Shaping a nanobody against a DNA packaging protein

A phenylalanine sits on a helix of the target, a DNA packaging protein, where it forms a hydrophobic patch with a nearby tyrosine and the stem of a lysine. Much of the surrounding site is polar or charged. All structures and binding effects described here are computed predictions, not measurements.

Target sequence: MKQHMRIDNDVDNDLITSYQESAINYVVNAVGGCSDDDFYKENKEFNLAVRMLTDQYYRERTASTMNKATEVAYGVQSIILQLKPAYRNWRQEKNANISDRES

Starting nanobody: QVQLQESGGGLVQPGGSLRLSCAASGTGKLSLRVGWYRQAPGKERELVASIIGGDLTYYAESVEGRFTISRDNVKNTLYLQMNSLKPEDTAMYYCRDYKHGSWGQGTQVTVSS

In silico complex, binder last:
């Protein structure tokens, strides 16, 4: 009986952990750099995108194919578009080790 | 490299509260994703809670509503506030930094009457 149904908190936690990792990777790959960049550690828009995408993966885990509903929510896409230029500016300032002549 | 030190464990009665701390030291900082795990005797280590950045949290269902994970990036410290403790929460609690794969030594939490 239980072999065919896993109603187990530990299994759902492993799935959520994997979805969080996938969501982080998706957003970071679309925005730039790597996940340990300080840009991501205190960025509320990044956190929102990761939360939204993780929740989407979790809600859609029971589809007949796990990939059937992988369309990224418009809110996540919009946040990524805003984050891309912000990340680029952050990286340029980090690399310049800056006295920014235009400040 | 980050070195992790857990503290705050102890013996409490059912319904009690504890606050665990995990201080990061050495030359590194806590990474983007960090979390708390626990391991009861004879069982595998299991995720309790995780946090991404400053405020994106996830909790195991068994602790939802009772435990609160947080972090202080100035103090470079991860916290776990544990309320309404149950005997089933008895375990060694470990913090983990997912980027470095680092674990602390653990802090024992024992809930018994």
């Amino acid at each position: 009986m239980k072999q065919h149904m896993r109603i187990d908190n530990d299994v759902d936690n492993d799935l959520i952990t994997s979805y969080q990792e996938s969501a982080i990777n998706y957003v970071v790959n679309a925005v730039g750099g790597c996940s340990d960049d300080d840009f991501y550690k205190e960025n509320k828009e990044f956190n929102l995108a990761v939360r939204m995408l993780t929740d989407q993966y979790y809600r859609e885990r029971t589809a007949s194919t796990m990939n059937k509903a992988t369309e990224v929510a418009y809110g996540v896409q919009s946040i990524i578009l805003q984050l891309k230029p912000a990340y680029r500016n952050w990286r340029q300032e980090k690399n310049a080790n800056i006295s920014d002549r235009e400040s | 490299q980050v070195q992790l030190q857990e503290s705050g464990g102890g013996l409490v009665q059912p319904g009690g509260s504890l606050r665990l701390s995990c201080a990061a030291s050495g030359t590194g900082k806590l990474s983007l994703r960090v979390g708390w795990y626990r391991q009861a005797p004879g069982k595998e280590r299991e995720l309790v809670a995780s946090i991404i950045g400053g405020d994106l949290t996830y909790y195991a269902e068994s602790v939802e509503g009772r435990f609160t994970i947080s972090r202080d990036n100035v103090k470079n410290t991860l916290y776990l506030q544990m309320n309404s403790l149950k005997p089933e929460d008895t375990a060694m609690y470990y913090c983990r930094d997912y980027k470095h794969g680092s674990w602390g030594q653990g802090t024992q939490v024992t809930v018994s009457s």

Residues are numbered sequentially along each chain, without an antibody numbering scheme, and belong to the binder unless marked as the target's. In the starting model, L32 in CDR1 rests on target Y40, K41 and F46, while L56 in CDR2 lies against target N47, V50 and R51. Each step mutates the parent sequence, meaning the best design so far.

1. The binder with G53W, L56W and Y58M should bind less avidly than the parent sequence. These CDR2 mutations put tryptophans where G53 grazes target K41 and L56 meets a target helix, and remove the hydrogen bond from Y58 to target N13. Crowding is plausible, but no reliable pose emerges to show it.

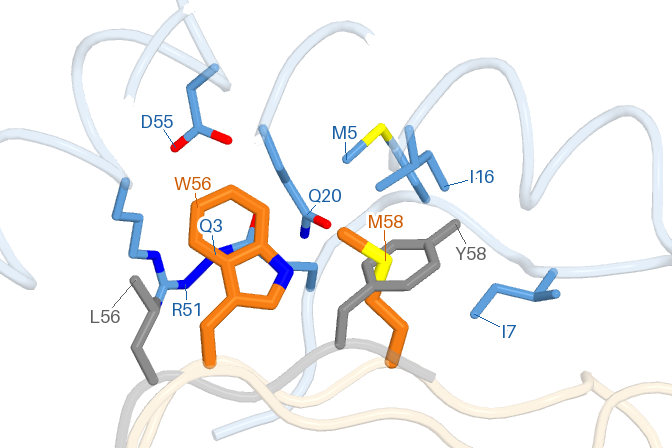
L56W and Y58M near target I16, Q20 and R51, with old side chains gray, new ones orange and target residues blue. These views use one predicted model apiece and draw its polar contacts as dashes; the text follows the consensus of the predictions, so the two can differ.

2. Relative to the parent sequence, L32E is predicted to make a poorer binder. The variant cannot be placed with confidence. A carboxylate probably pays heavily for shedding water where leucine lies against target Y40 and F46.

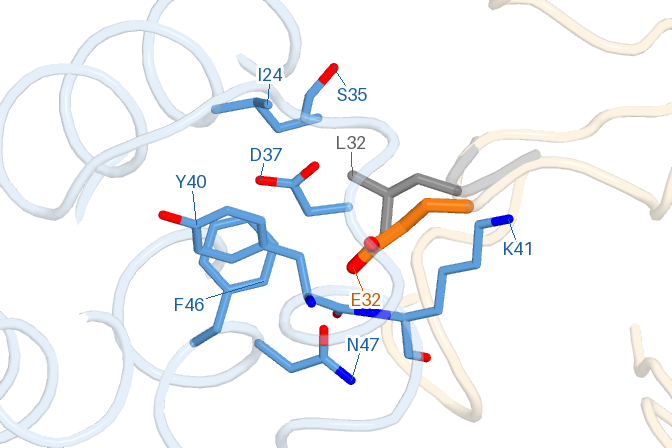
L32E laid onto the earlier pose, near target Y40, K41 and F46.

3. With L56S, Y58F and K99Q included, the binder is expected to underperform the parent sequence. Its pose is uncertain. The mutations remove the leucine against target V50, the tyrosine hydroxyl near target N13 and the CDR3 charge that pairs with target D36. Any of these losses could matter.

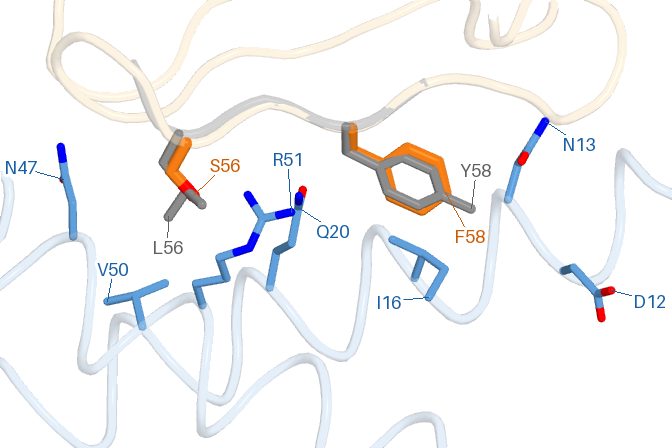
Y58F and L56S laid onto the earlier pose, near target N13, I16 and V50.

4. When it comes to L56D, predicted binding gets worse. No dependable pose results, but short, charged aspartate seems a poor substitute for leucine against target V50, even with the positive target R51 nearby.

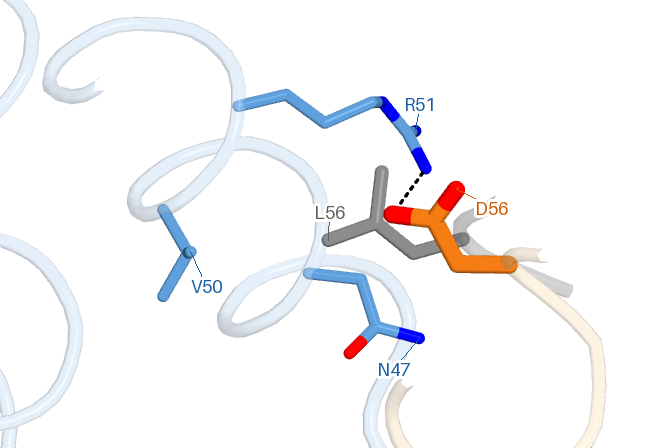
L56D with target N47, V50 and R51.

5. For G54S and Y58N, the computed verdict is neutral. S54 keeps a backbone hydrogen bond to target K41 and adds a hydrogen bond to target E42. As the pose shifts, position 58 leaves target N13 and I16 for I7, and R71 approaches the like-charged target K41. Gains and losses may cancel, and the starting design remains the parent sequence.

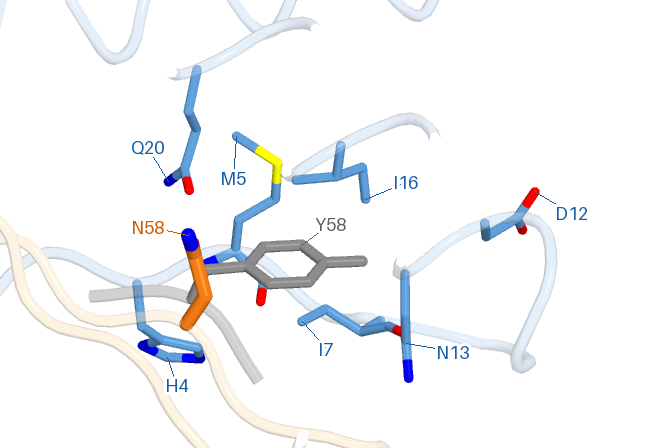
Y58N with target I7, N13 and I16.

6. The binder with Y98F should bind more avidly than the parent sequence. The CDR3 tyrosine has no consistent target contact, and phenylalanine only brushes target T17, while R71 again nears target K41. These contacts do little to explain the gain. Y98F is carried forward.

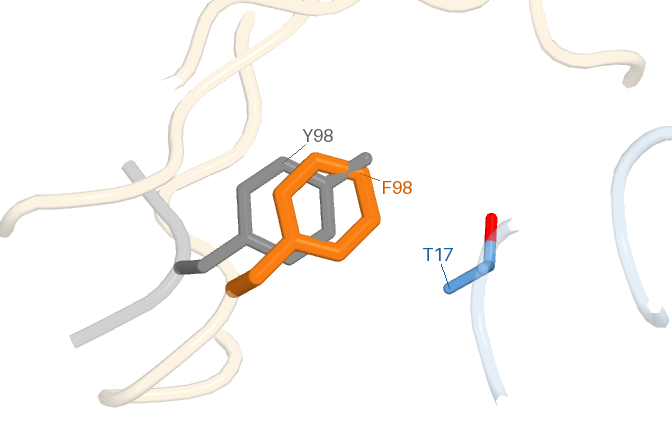
Y98F with target T17.

7. Relative to the parent sequence, L32Q, R33H and G54V are predicted to make a better binder. Q32 trades some packing for hydrogen bonds to the backbone of target S35 and Y40. Arginine at 33 bonds to target Q20 and the T17 backbone, whereas histidine bonds to target Q20 and E21 and lies against target T17 and I24. V54 adds packing against target E42. The pose shifts, bringing L47, S50 and F98 to target T17, Q20 and E21, respectively, and separating R71 from target K41, although K29 and L30 lose polar contacts. No single mutation can take the credit, and all three are kept.

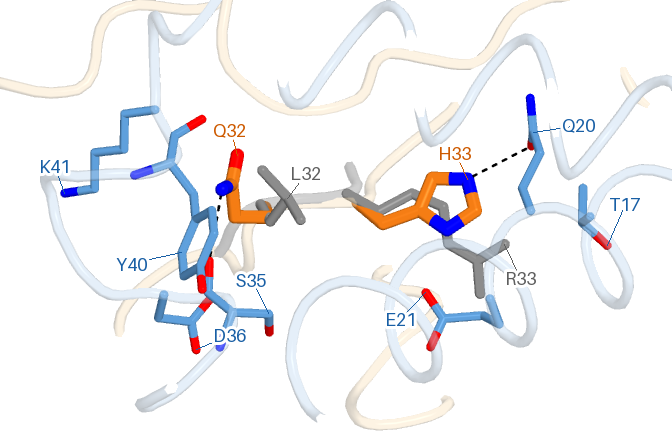
L32Q and R33H with target Q20, E21, S35 and Y40.

8. With Q32L included, the binder is expected to outbind the parent sequence. Restoring leucine gives up glutamine's side-chain hydrogen bonds but recovers contact with target I24 and F46. Nonpolar packing appears more valuable here, so the previous gain probably came despite L32Q. Leucine is retained.

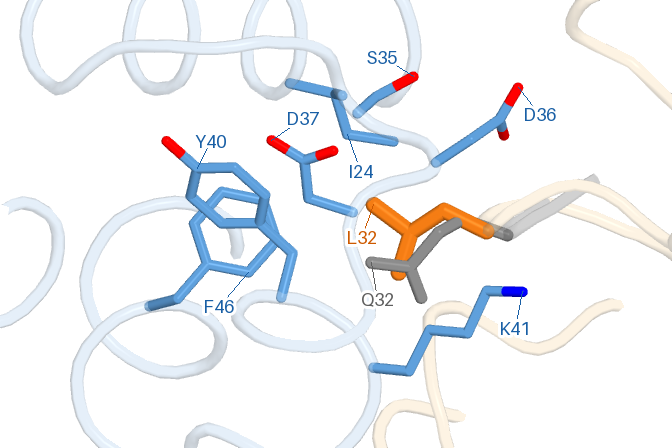
Q32L with target I24, Y40 and F46.

9. In the case of H33L, predicted binding stays about where it was. Leucine loses histidine's hydrogen bonds but still lies against target Q20 and E21, suggesting that covering them matters more than bonding to them. The parent sequence keeps H33.

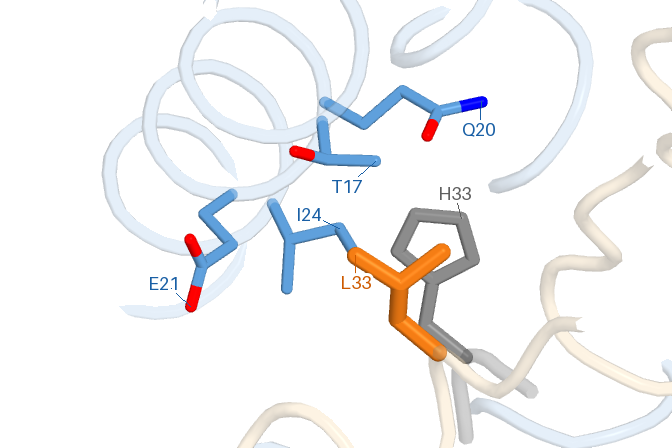
H33L with target T17, Q20, E21 and I24.

10. For H33T, the computed verdict is strongly unfavorable. Threonine merely grazes target I24 and loses target T17, Q20 and E21. Unlike arginine, histidine and leucine, it is probably too short to reach across to this helix.

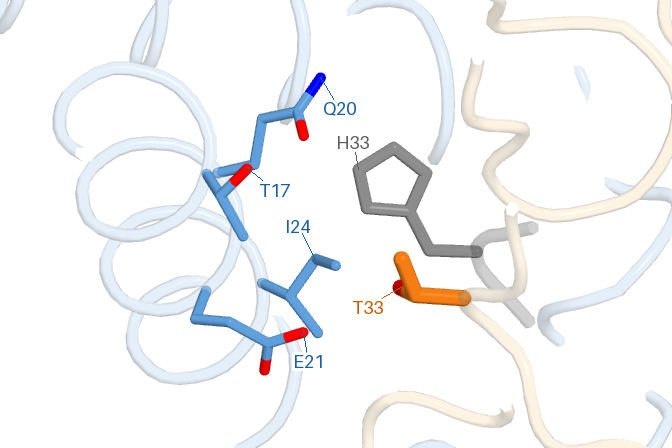
H33T with target T17, Q20, E21 and I24.

11. The binder with D55E and G101N should bind more avidly than the parent sequence. The longer acid in CDR2 exchanges a hydrogen bond to target N47 for a salt bridge with target K44, while K99 loses some packing against target D36. Position 101 in CDR3 has no lasting target contact before or after. The new bridge is the likelier cause, though it is not tested alone. Both mutations are carried forward.

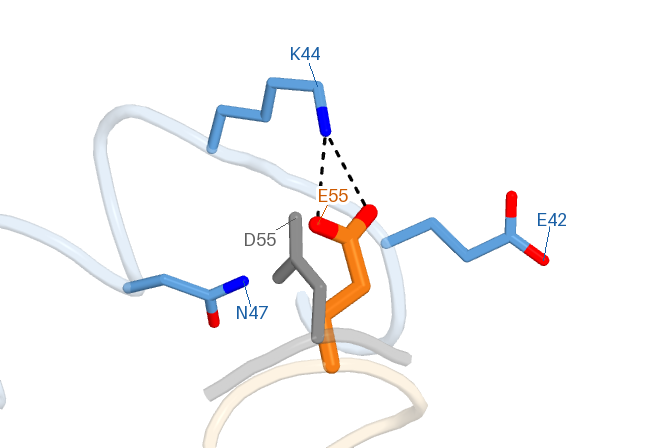
D55E with target E42, K44 and N47.

12. Relative to the parent sequence, L30Q, L56S and K99Q are predicted to make a far poorer binder. No trustworthy pose is found. L30 has no stable target contact to lose, so suspicion falls on the loss of L56 packing and of the K99 salt bridge to target D36, both also removed in step 3.

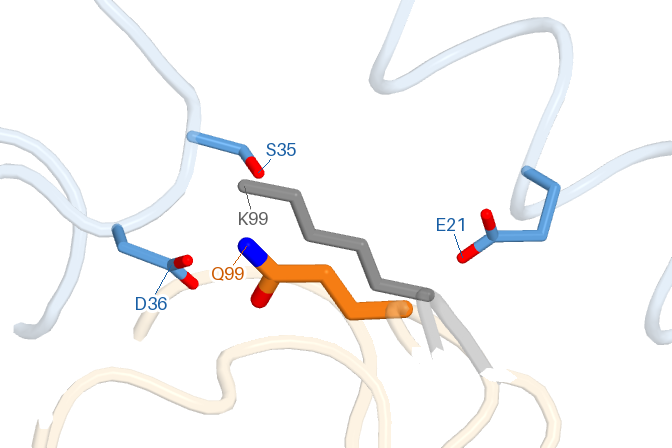
K99Q laid onto the earlier pose, near target E21, S35 and D36.

13. With S31I, G53P and F98W included, the binder is expected to fall far behind the parent sequence. S31 and G53 only skim target D36 and K41, while F98 rests on target T17 and E21. Proline may distort CDR2, or the larger side chains may not fit, but the uncertain pose leaves this open.

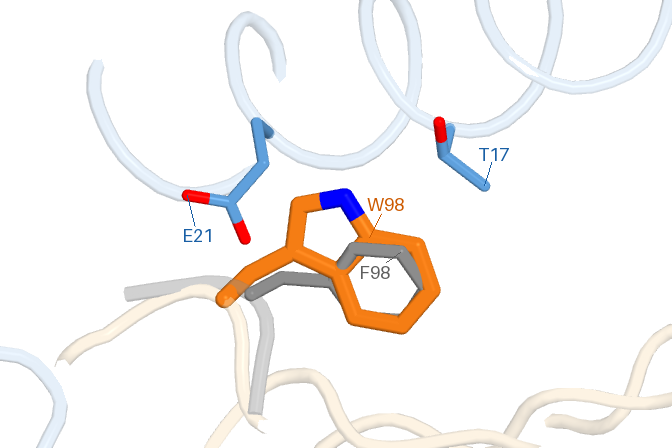
F98W laid onto the earlier pose, near target T17 and E21.

14. When it comes to L32W and V54L, predicted binding gets much worse. The complex cannot be modelled reliably. Tryptophan may overfill the space leucine occupies among target I24, Y40 and F46, although the larger residue at 54, beside target E42, could contribute.

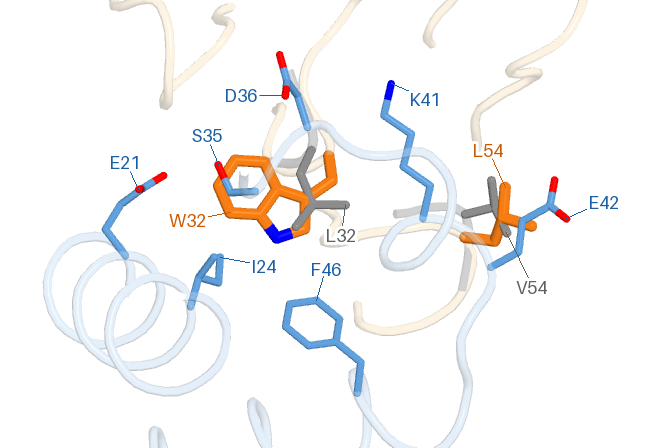
L32W and V54L with target I24, E42 and F46.

15. For E55K and L56F, the computed verdict is strongly unfavorable. Reversing the charge breaks the salt bridge to target K44. F56 keeps leucine's partners and adds target T54, but the pose shifts, and L47 and F98 lose target T17 and E21, respectively. Extra local contact apparently cannot offset these losses.

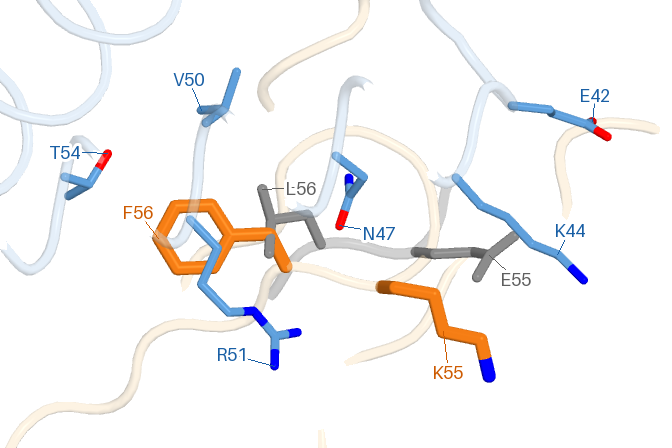
L56F and E55K with target K44, N47, V50 and T54.

16. The binder with L32I and F98V should bind about as avidly as the parent sequence. Isoleucine keeps leucine's partners except target K41, and valine still reaches target T17 and E21, so similar nonpolar packing seems sufficient. K99 swaps its bridge to target D36 for a hydrogen bond to target N25, and L47 leaves target T17. Neither mutation is kept.

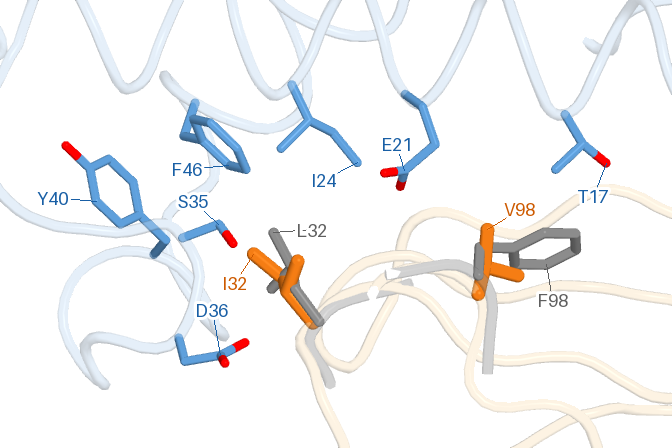
L32I and F98V with target T17, E21, I24 and F46.

17. Relative to the parent sequence, V54N is predicted to make an equivalent binder. Asparagine preserves the backbone bond to target K41 and the packing against target E42. Its added hydrogen bond to that glutamate may simply replace one with water. V54 stays.

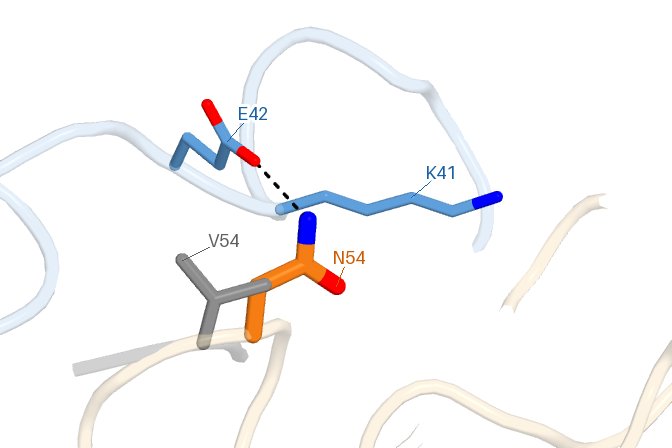
V54N with target K41 and E42.

18. With Y58P included, the binder is expected to underperform the parent sequence by a wide margin. Tyrosine lies against target I7 and I16, and the variant has no convincing pose. Since asparagine is tolerated here alongside G54S in step 5, proline's backbone constraint may matter more than the lost aromatic ring.

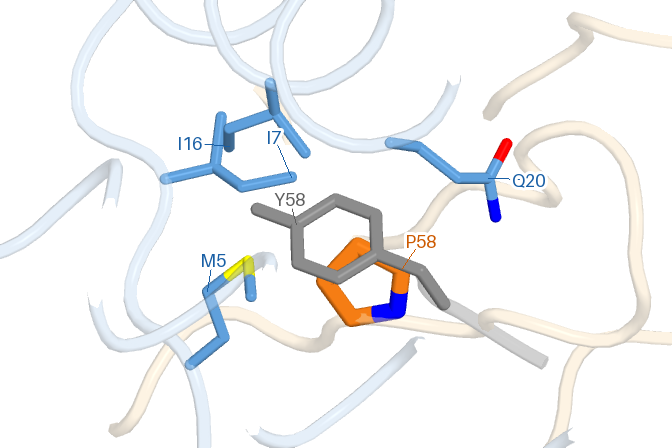
Y58P with target I7, I16 and Q20.

The best design comes from step 11. It carries R33H, G54V, D55E, Y98F and G101N, has a confidently modelled interface and is predicted to bind far better than the start.

Final sequence: QVQLQESGGGLVQPGGSLRLSCAASGTGKLSLHVGWYRQAPGKERELVASIIGVELTYYAESVEGRFTISRDNVKNTLYLQMNSLKPEDTAMYYCRDFKHNSWGQGTQVTVSS

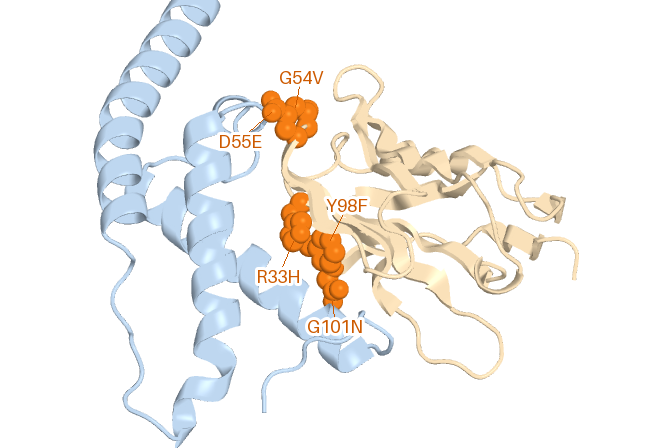
The final complex, with the target pale blue, the binder pale orange and side chains that differ from the start as orange spheres.

The predictions favor a medium-sized aliphatic residue at binder position 32, against target I24, Y40 and F46, and leucine at 56, against target N47, V50 and R51. Position 33 does best with histidine or leucine, which cover target Q20 and E21. Glutamate at 55 suits target K44, and a nonpolar residue at 98 suits the surface of target T17 and E21. Position 54 accepts several modest side chains, each preserving its backbone bond to target K41. The predictions argue against acids at 32 or 56, threonine at 33 and proline at 58. Large aromatics at 32 or 56, serine at 56, lysine at 55 and tryptophan or proline at 53 also look risky, though they appear only in combination with other mutations.